Designing a minibinder for an SRPBCC family protein

The target is an SRPBCC family protein from Microbacteriaceae.

Target sequence: MNTIEVRGEVAAPASEVWSLLGDFGGVASWNPFVENARIDGDGIGMTRTVTAAGGARVIERLDVHDDDARHIRYTVELESGARSIADIRLEAGRDDTTAVVWQSIREGALTDEQQNSIIATLRSRIDALAEALTRRCTEERAS

Starting binder sequence: MKYNLAKMTLEEVLEAMREVAEKFTSADEYKRFVLKNLGGFLILNVDKGSVGTEFFEVLDEQMEKIEEANQ

The predicted pose of the binder on its target:
Amino acid sequence: MNTIEVRGEVAAPASEVWSLLGDFGGVASWNPFVENARIDGDGIGMTRTVTAAGGARVIERLDVHDDDARHIRYTVELESGARSIADIRLEAGRDDTTAVVWQSIREGALTDEQQNSIIATLRSRIDALAEALTRRCTEERAS
Amino acid sequence: MKYNLAKMTLEEVLEAMREVAEKFTSADEYKRFVLKNLGGFLILNVDKGSVGTEFFEVLDEQMEKIEEANQ
Repeated sequence: MNTIEVRGEVAAPASEVWSLLGDFGGVASWNPFVENARIDGDGIGMTRTVTAAGGARVIERLDVHDDDARHIRYTVELESGARSIADIRLEAGRDDTTAVVWQSIREGALTDEQQNSIIATLRSRIDALAEALTRRCTEERAS
Repeated sequence: MKYNLAKMTLEEVLEAMREVAEKFTSADEYKRFVLKNLGGFLILNVDKGSVGTEFFEVLDEQMEKIEEANQ
């Protein structure tokens, strides 16, 4: 098992970050890589079939969802059969900020290049949460 | 034009990112377009060598060029 962890800070309260991250079925609303997400089931064990433009598809199964701990974990399975686990926890910071702690847990050894590529991609996911919250705030004020 | 990401190489994706940048005056709009339309390549390939780092290096480079050209 190889665990890659990225930590990022978002200038929003943990409850607001969780309103996006904790909504398993609503991932397309904030994640720019996602064109469509089809939901099957409800609660723990539910899946989302995520489709990106260009036809990339992954199936993700919800394994942990704890609103009090602000902790979500899901299994990621590519069409190739390759699997990883996404484990994400929020930590409330000072001044209405949130640390997002995003782990990717994978089998097999990774080269430094592979690790750095995964880190860059996870960083982009955290940035997407921050950007989505900024857009939501701007839209509410302009309405 | 839709991209057929399963049949593209990394170099073809990076080239597409550079070519499309000329159509944008906003770095934020460019970023959203690229992640939406070309980011699927990362889903398929992120753990293959340096794909993620090269993708984001070009993204950042093009965003800087757009910002500089439109000040």

Every structure and binding outcome described here is a computational prediction rather than a measurement.

Step 1. In the binder's second helix, Leu35 rests on target Pro32 and Phe33, and Lys36 grazes target Pro32 and Ala53. In its third helix, Val51 makes a backbone hydrogen bond to target Ser117. Would p.Leu35Trp + p.Lys36Asp + p.Val51Gln bind any differently from the reference, the best design so far and here the starting one? Prediction: yes, far more weakly. No reliable binding arrangement emerges. Tryptophan may crowd the leucine's hydrophobic patch, though any of the swaps could be responsible.

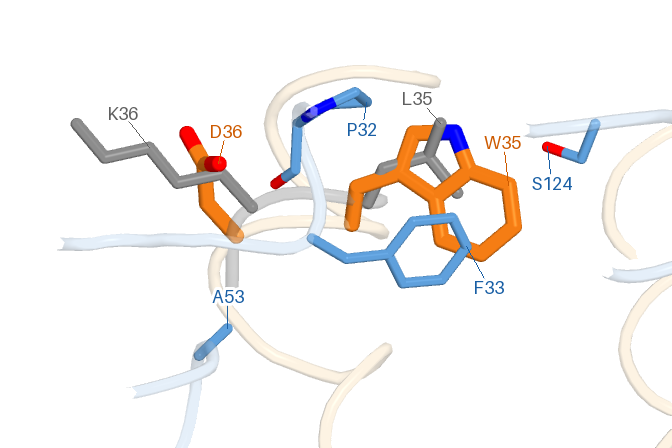
p.Leu35Trp and p.Lys36Asp near target Pro32, Phe33 and Ala53, with old side chains gray, new ones orange and target residues blue. Dashes in these pictures mark polar contacts in a single prediction; the text counts only contacts that most of the models share.

Step 2. Binder Lys31 forms a salt bridge with target Glu131, while binder Arg32 sits near the like-charged target Arg135. Binder Asp47 and Gly52 make backbone hydrogen bonds to target Gln114 and Ser117, respectively. Does p.Lys31Leu + p.Arg32His + p.Asp47Glu + p.Gly52Ala bind less or more avidly than the reference? Prediction: much less avidly. The model cannot place this binder with confidence. Leucine cannot keep the salt bridge, and alanine may crowd a close backbone approach, but neither effect is isolated.

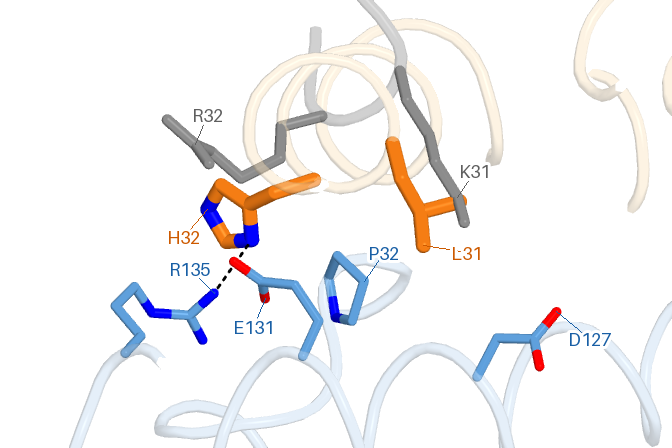
p.Arg32His and p.Lys31Leu beside target Asp127, Glu131 and Arg135.

Step 3. Val46, in a binder loop, lies against target Ile118. Binder Val51 and Thr53 hydrogen-bond through the backbone to target Ser117, with Thr53 also touching target Asn116. Binder Phe56 covers target Ala120, Thr121 and Ser124. Does p.Val46Pro + p.Val51Thr + p.Thr53Val + p.Phe56Gly give better affinity than the reference? Prediction: no, far poorer affinity. No dependable complex appears. Removing the whole phenyl ring from the target helix is a plausible cause.

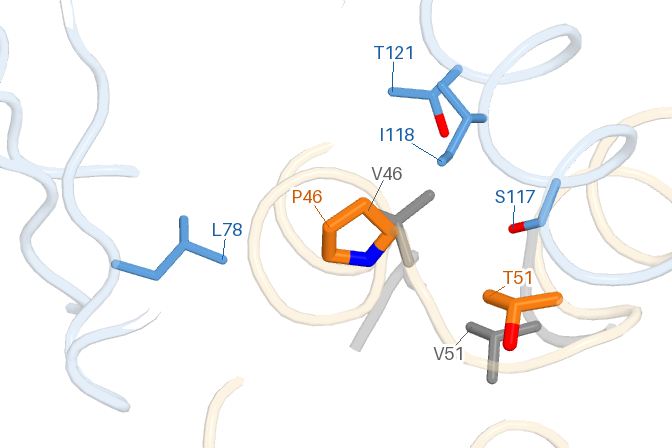
p.Val46Pro and p.Val51Thr with target Leu78, Ser117, Ile118 and Thr121.

Step 4. Binder Lys2 has no lasting contact, Gly39 brushes target Phe33, binder Ile43 packs against target Ala56, and binder Thr53 meets target Asn116 and Ser117. Is p.Lys2Gln + p.Gly39Asn + p.Ile43Pro + p.Thr53Val expected to enhance or reduce affinity? Prediction: to reduce it greatly. The binder's placement becomes uncertain. Proline lacks the backbone hydrogen a helix needs, so it may distort the second helix at position 43.

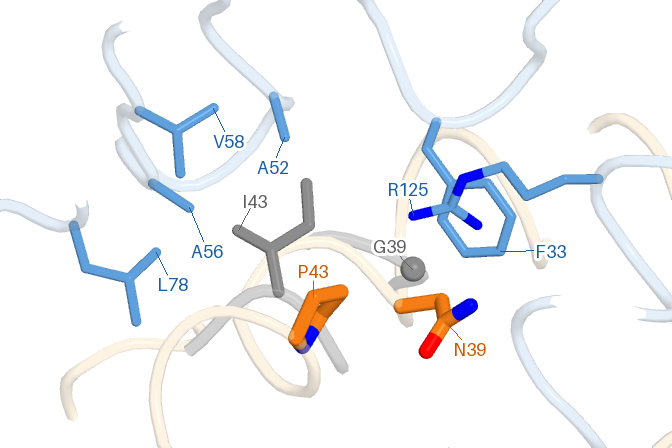
p.Ile43Pro and p.Gly39Asn, laid onto the earlier design's pose, near target Phe33, Ala56 and Val58.

Step 5. In the binder's second helix, Asn37 skims target Ala53 and Leu42 leans on target Phe33. Does p.Asn37Thr + p.Leu42Ile reduce affinity? Prediction: no, it stays about the same. Binder Thr37 still skims target Ala53, while Ile42 only grazes target Phe33, Ser117 and Thr121. The binder's backbone bonds from positions 49, 51 and 52 to target Ser117 disappear, but its Lys31 pairs with target Asp127 and its Val46 reaches target Leu78. Gains and losses may cancel, and the reference stays.

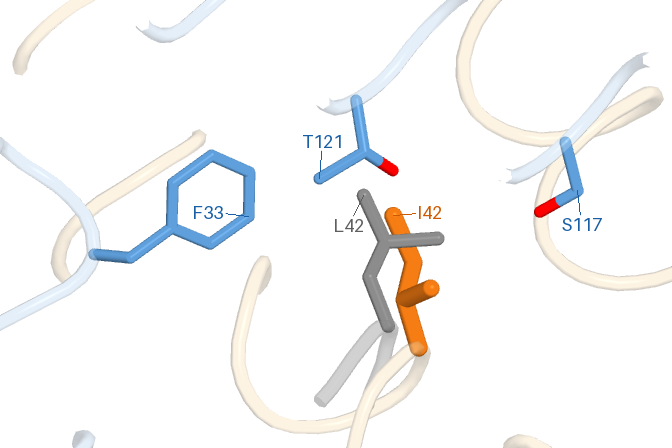
p.Leu42Ile with target Phe33, Ser117 and Thr121.

Step 6. Binder Leu44 contacts target Ala56, binder Val46 contacts target Ile118, and binder Val51 and Gly52 make backbone bonds to target Ser117. Would p.Leu44Asn + p.Val46Pro + p.Val51Thr + p.Gly52Arg change binding relative to the reference? Prediction: yes, it becomes much weaker. No credible docking remains. Arginine may not fit where glycine approaches the target helix, and asparagine is a polar substitute for a hydrophobic contact.

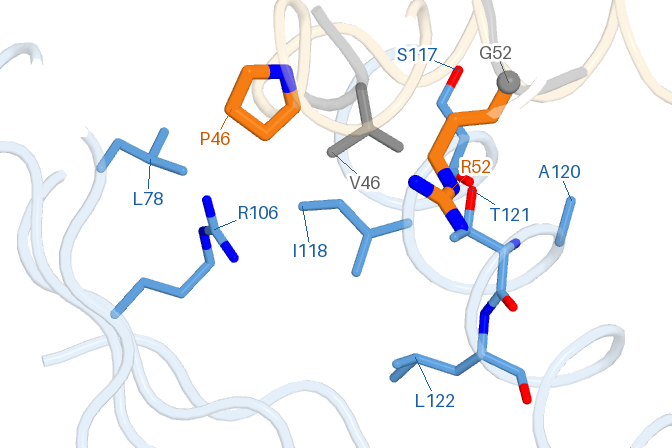
p.Gly52Arg and p.Val46Pro, laid onto the earlier design's pose, near target Leu78, Ser117, Ile118 and Thr121.

Step 7. Binder Leu35 sits on target Pro32 and Phe33, and the binder's loop residue Asp47 makes a backbone bond to target Gln114. Is p.Leu35Ile + p.Asp47Tyr a less or more avid binder than the reference? Prediction: about equally avid. Binder Ile35 keeps both partners. Binder Tyr47 retains the backbone bond, packs against target Leu78, Arg106 and Ile118, and hydrogen-bonds to target Ser84. Two backbone bonds to target Ser117 are lost, perhaps offsetting these additions. The swaps are not kept.

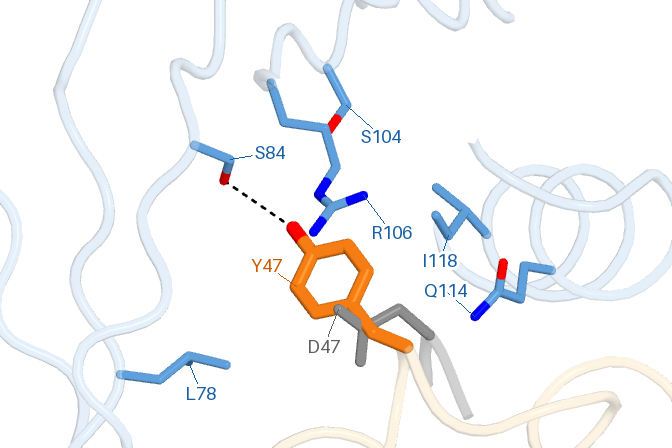
p.Asp47Tyr among target Leu78, Ser84, Arg106, Gln114 and Ile118.

Step 8. Binder Glu22, in the first helix, makes no steady contact. Binder Ile43 and Val46 touch target Ala56 and Ile118, respectively, and binder Gly49 makes a backbone bond to target Ser117. Does p.Glu22Asp + p.Ile43Leu + p.Val46Gln + p.Gly49Ala improve on the reference's affinity? Prediction: no, affinity is poorer. Binder Leu43 now meets target Val58, Gln46 meets target Leu78, and Ala49 meets target Glu113, while binder Asp22 stays clear. Polar glutamine may be a poor partner for a leucine.

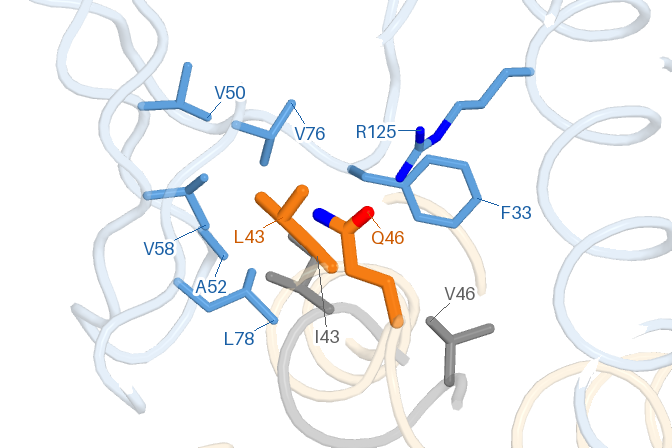
p.Ile43Leu and p.Val46Gln near target Phe33, Val58 and Leu78.

Step 9. Binder Ile43 rests on target Ala56, in a strand, and binder Val51 has its backbone bond to target Ser117. Should p.Ile43Gly + p.Val51Leu enhance or reduce affinity? Prediction: it should reduce it sharply. The model finds no trustworthy fit. Glycine removes hydrophobic packing and can loosen a helix, although every variant altering Val51 has also fared badly.

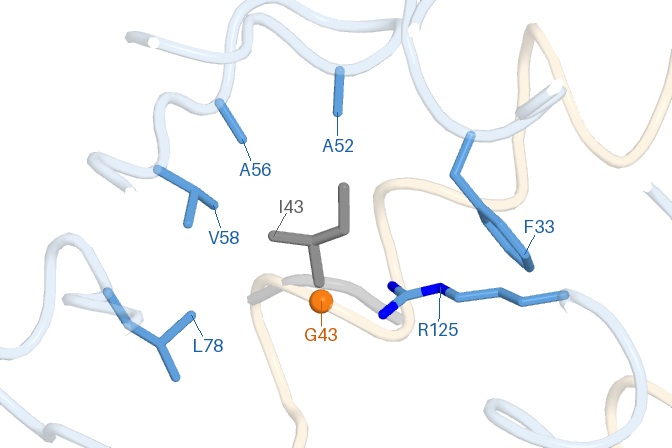
p.Ile43Gly near target Phe33, Ala56, Val58 and Leu78.

Step 10. Binder Lys36 lightly touches target Pro32 and Ala53, and binder Ile43 contacts target Ala56. Does p.Lys36Leu + p.Ile43Tyr lower affinity? Prediction: yes, by a large margin. The complex is no longer confidently modelled. Position 43 may need an aliphatic side chain of isoleucine's particular shape, but the lost lysine could also matter. The starting design remains the reference.

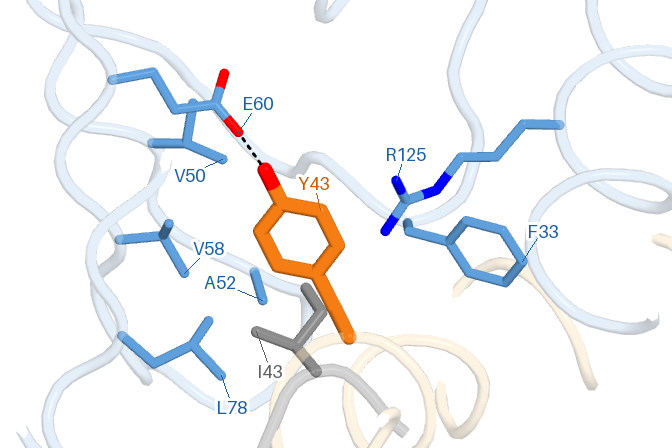
p.Ile43Tyr near target Phe33, Val58, Leu78 and Arg125.

Step 11. Binder Asn37 brushes target Ala53, and binder Ser50 brushes target Glu113 and Ser117. Binder Thr53 packs against target Asn116 and makes a backbone bond to target Ser117. Would p.Asn37His + p.Ser50Arg + p.Thr53Val bind differently from the reference? Prediction: yes, more strongly, and it becomes the new reference. Binder His37 and Arg50 only graze target Ala53 and Glu113, respectively, while binder Val53 packs against that glutamate. The backbone bonds to target Ser117 vanish. Binder Lys31 pairs with target Asp127, Val46 reaches target Leu78, and binder Asp28 nears the like-charged target Glu131. Similar shifts brought no gain in step 5, so they explain little. Valine's packing or arginine's charge may help, though Val53 also featured in two much weaker combinations.

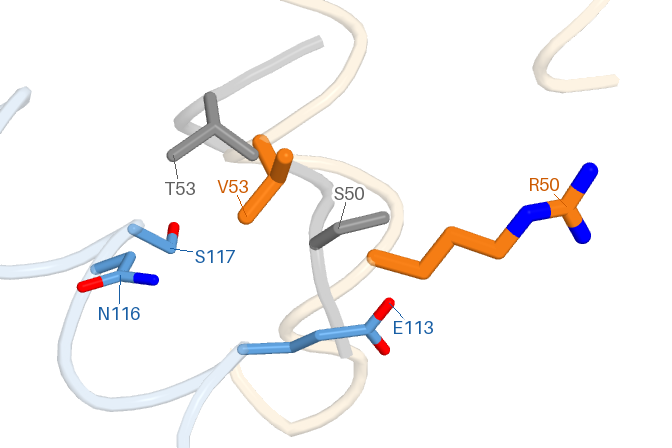
p.Thr53Val and p.Ser50Arg with target Glu113, Asn116 and Ser117.

Step 12. Binder Asp28 lies near target Glu131, and Gly40 skims target Ala52, Ala53 and Ala56. Binder Leu44 packs against target Ala56, and binder Phe56 against target Ala120, Thr121 and Ser124. Will p.Asp28Asn + p.Gly40Ala + p.Leu44Ile + p.Phe56Leu bind less or more avidly than the reference? Prediction: far less avidly. No convincing arrangement is found. These swaps look conservative, but position 40 may lack room for a methyl group, and leucine may cover the target helix less well than a flat ring.

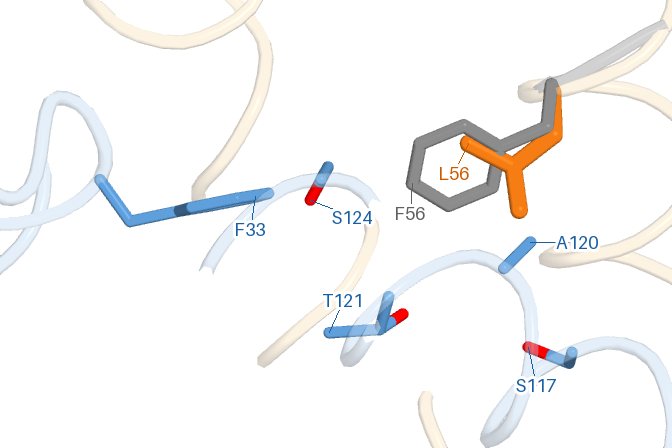
p.Phe56Leu, laid onto the earlier design's pose, near target Ala120, Thr121 and Ser124.

Step 13. Leu5, in a loop near the binder's start, touches target Gly54. Binder Arg32 packs against target Arg135 despite their like charges. Does p.Leu5Phe + p.Arg32Tyr offer better affinity than the reference? Prediction: no, poorer affinity. Binder Phe5 keeps its partner, but Tyr32 moves to target Pro32. Binder Ile43 trades target Ala56 for Phe33, and binder Val46 trades target Leu78 for Ser117 and Ile118. The rearranged packing may cost more than relieving charge repulsion gains.

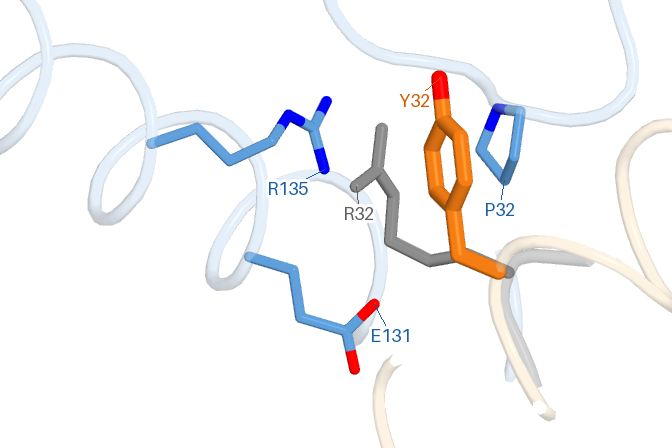
p.Arg32Tyr with target Pro32, Glu131 and Arg135.

Step 14. Binder His37 grazes target Ala53, Asp47 makes its backbone bond to target Gln114, and binder Phe56 lies across target Ala120, Thr121 and Ser124. Is p.His37Tyr + p.Asp47Glu + p.Phe56Tyr expected to be affinity-enhancing or affinity-reducing? Prediction: strongly reducing. The binder has no well-defined placement. An added hydroxyl at position 56 may not fit, though Glu47, also present in step 2, is another suspect.

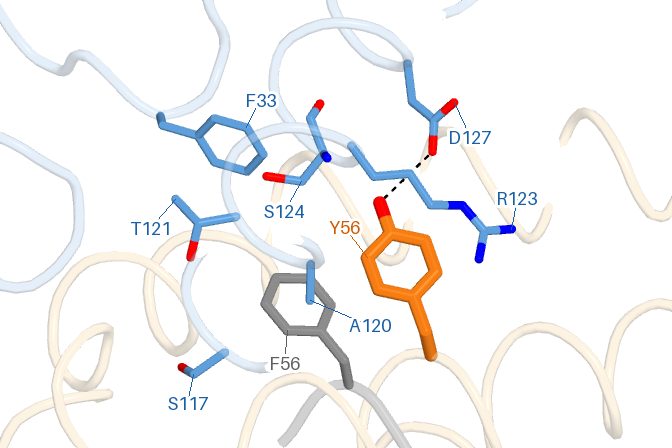
p.Phe56Tyr near target Ala120, Thr121, Ser124 and Asp127.

Step 15. Binder Lys36 brushes target Pro32 and Ala53, binder Gly49 brushes target Glu113, Gln114 and Ser117, and binder Val53 packs against target Glu113. Does p.Lys36Trp + p.Gly49Tyr + p.Val53Lys reduce affinity? Prediction: yes, severely. No reliable complex is modelled. All three side chains grow, so crowding could outweigh any attraction between the new lysine and target Glu113.

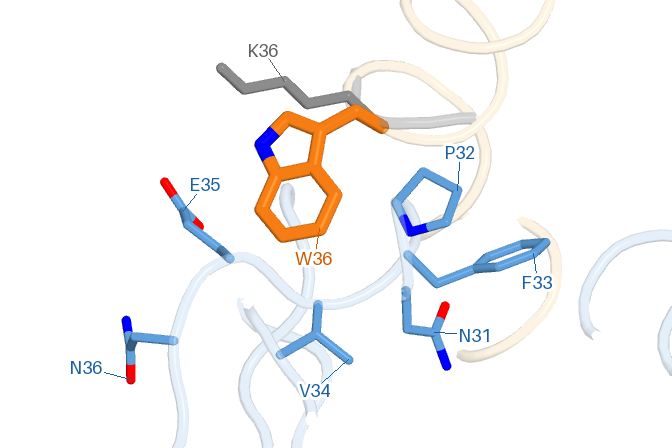
p.Lys36Trp, laid onto the earlier design's pose, near target Asn31, Pro32 and Phe33.

Step 16. Binder Lys23 and Tyr30 have no steady target contact. Binder Asp28 sits near the like-charged target Glu131, and binder Val46 rests on target Leu78. Would p.Lys23Gln + p.Asp28Lys + p.Tyr30Phe + p.Val46Pro bind any differently from the reference? Prediction: yes, more strongly, so all four swaps carry forward. Binder Pro46 stays on target Leu78, and the other three make no lasting contact. Binder Leu5 gains target Ala53, while Lys31 loses its bridge to target Glu131. Reversing the charge at position 28 may ease repulsion. Proline may stiffen the loop, although its presence in steps 3 and 6 shows it is no guarantee.

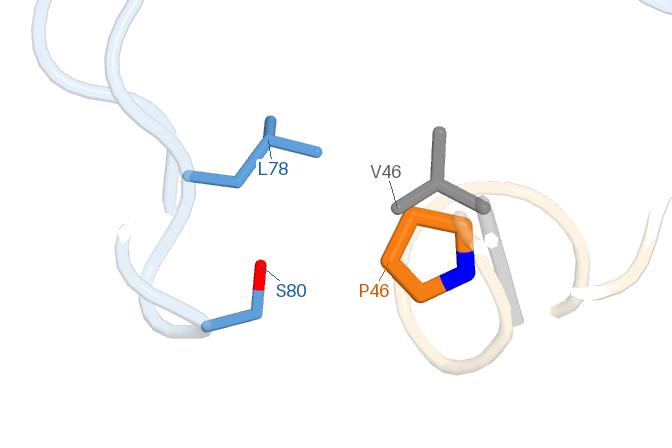
p.Val46Pro beside target Leu78 and Ser80.

Step 17. Neither Ser26, in a binder loop, nor Met63, in its third helix, steadily touches the target. Does p.Ser26Asp + p.Met63Ala bind less or more avidly than the reference? Prediction: more avidly, and both swaps are kept. The new residues also stay clear of the target. Binder Val53 gains packing against target Ser117, and binder Lys31 loses its bridge to target Asp127. These contacts do not explain the gain, which may come indirectly from the binder's fold.

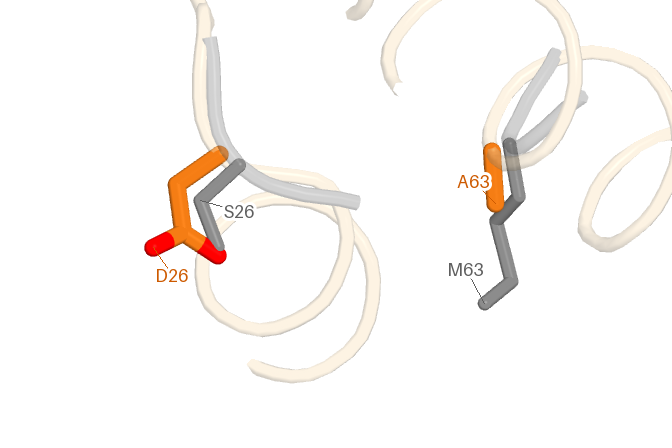
p.Ser26Asp and p.Met63Ala, with no target residue close enough to be drawn.

The best design combines the swaps of steps 11, 16 and 17. It has a confidently modelled interface and is predicted to bind far better than the starting design.

Final binder sequence: MKYNLAKMTLEEVLEAMREVAEQFTDAKEFKRFVLKHLGGFLILNPDKGRVGVEFFEVLDEQAEKIEEANQ

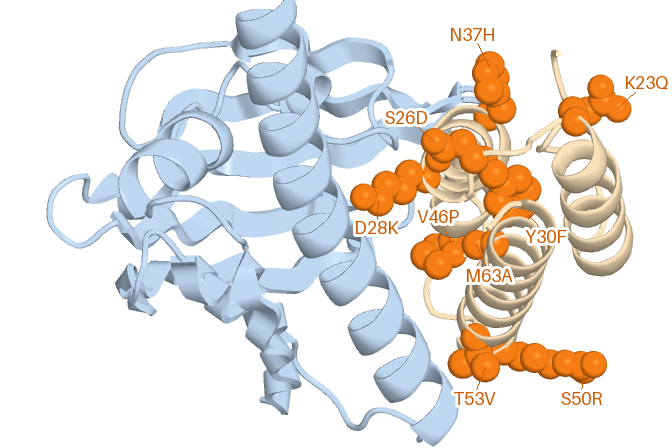
The whole final complex, with the target pale blue, the binder pale orange and side chains that differ from the start as orange spheres.

What does this target want from a binder? The predictions favor a mostly hydrophobic face, with the caution that no swap was tested alone. Binder Leu35 and Leu42 cover the target's Pro32 and Phe33 loop, and isoleucine appears tolerable at either position. Binder Ile43 and Leu44 meet target Ala56, with Ile43 also reaching target Val58, while binder Leu5 touches target Ala53 and Gly54. Compact, nonpolar Pro46 suits target Leu78, and binder Asp47 holds a backbone bond to target Gln114.

Along the target helix, the predictions favor a small hydrophobic binder residue, Val53, against target Glu113, Asn116 and Ser117, and binder Phe56 over target Ala120, Thr121 and Ser124. Positive charge suits binder position 28, where lysine forms a salt bridge with target Glu131 in the final model. Binder Arg32 persists beside target Arg135 despite the shared charge.

The predictions argue against enlarging the binder's glycines at 39, 40, 49 and 52, or replacing its Lys36, Ile43, Leu44, Val51 or Phe56. Every combination that did so is predicted to bind more weakly, even when the swap looked conservative.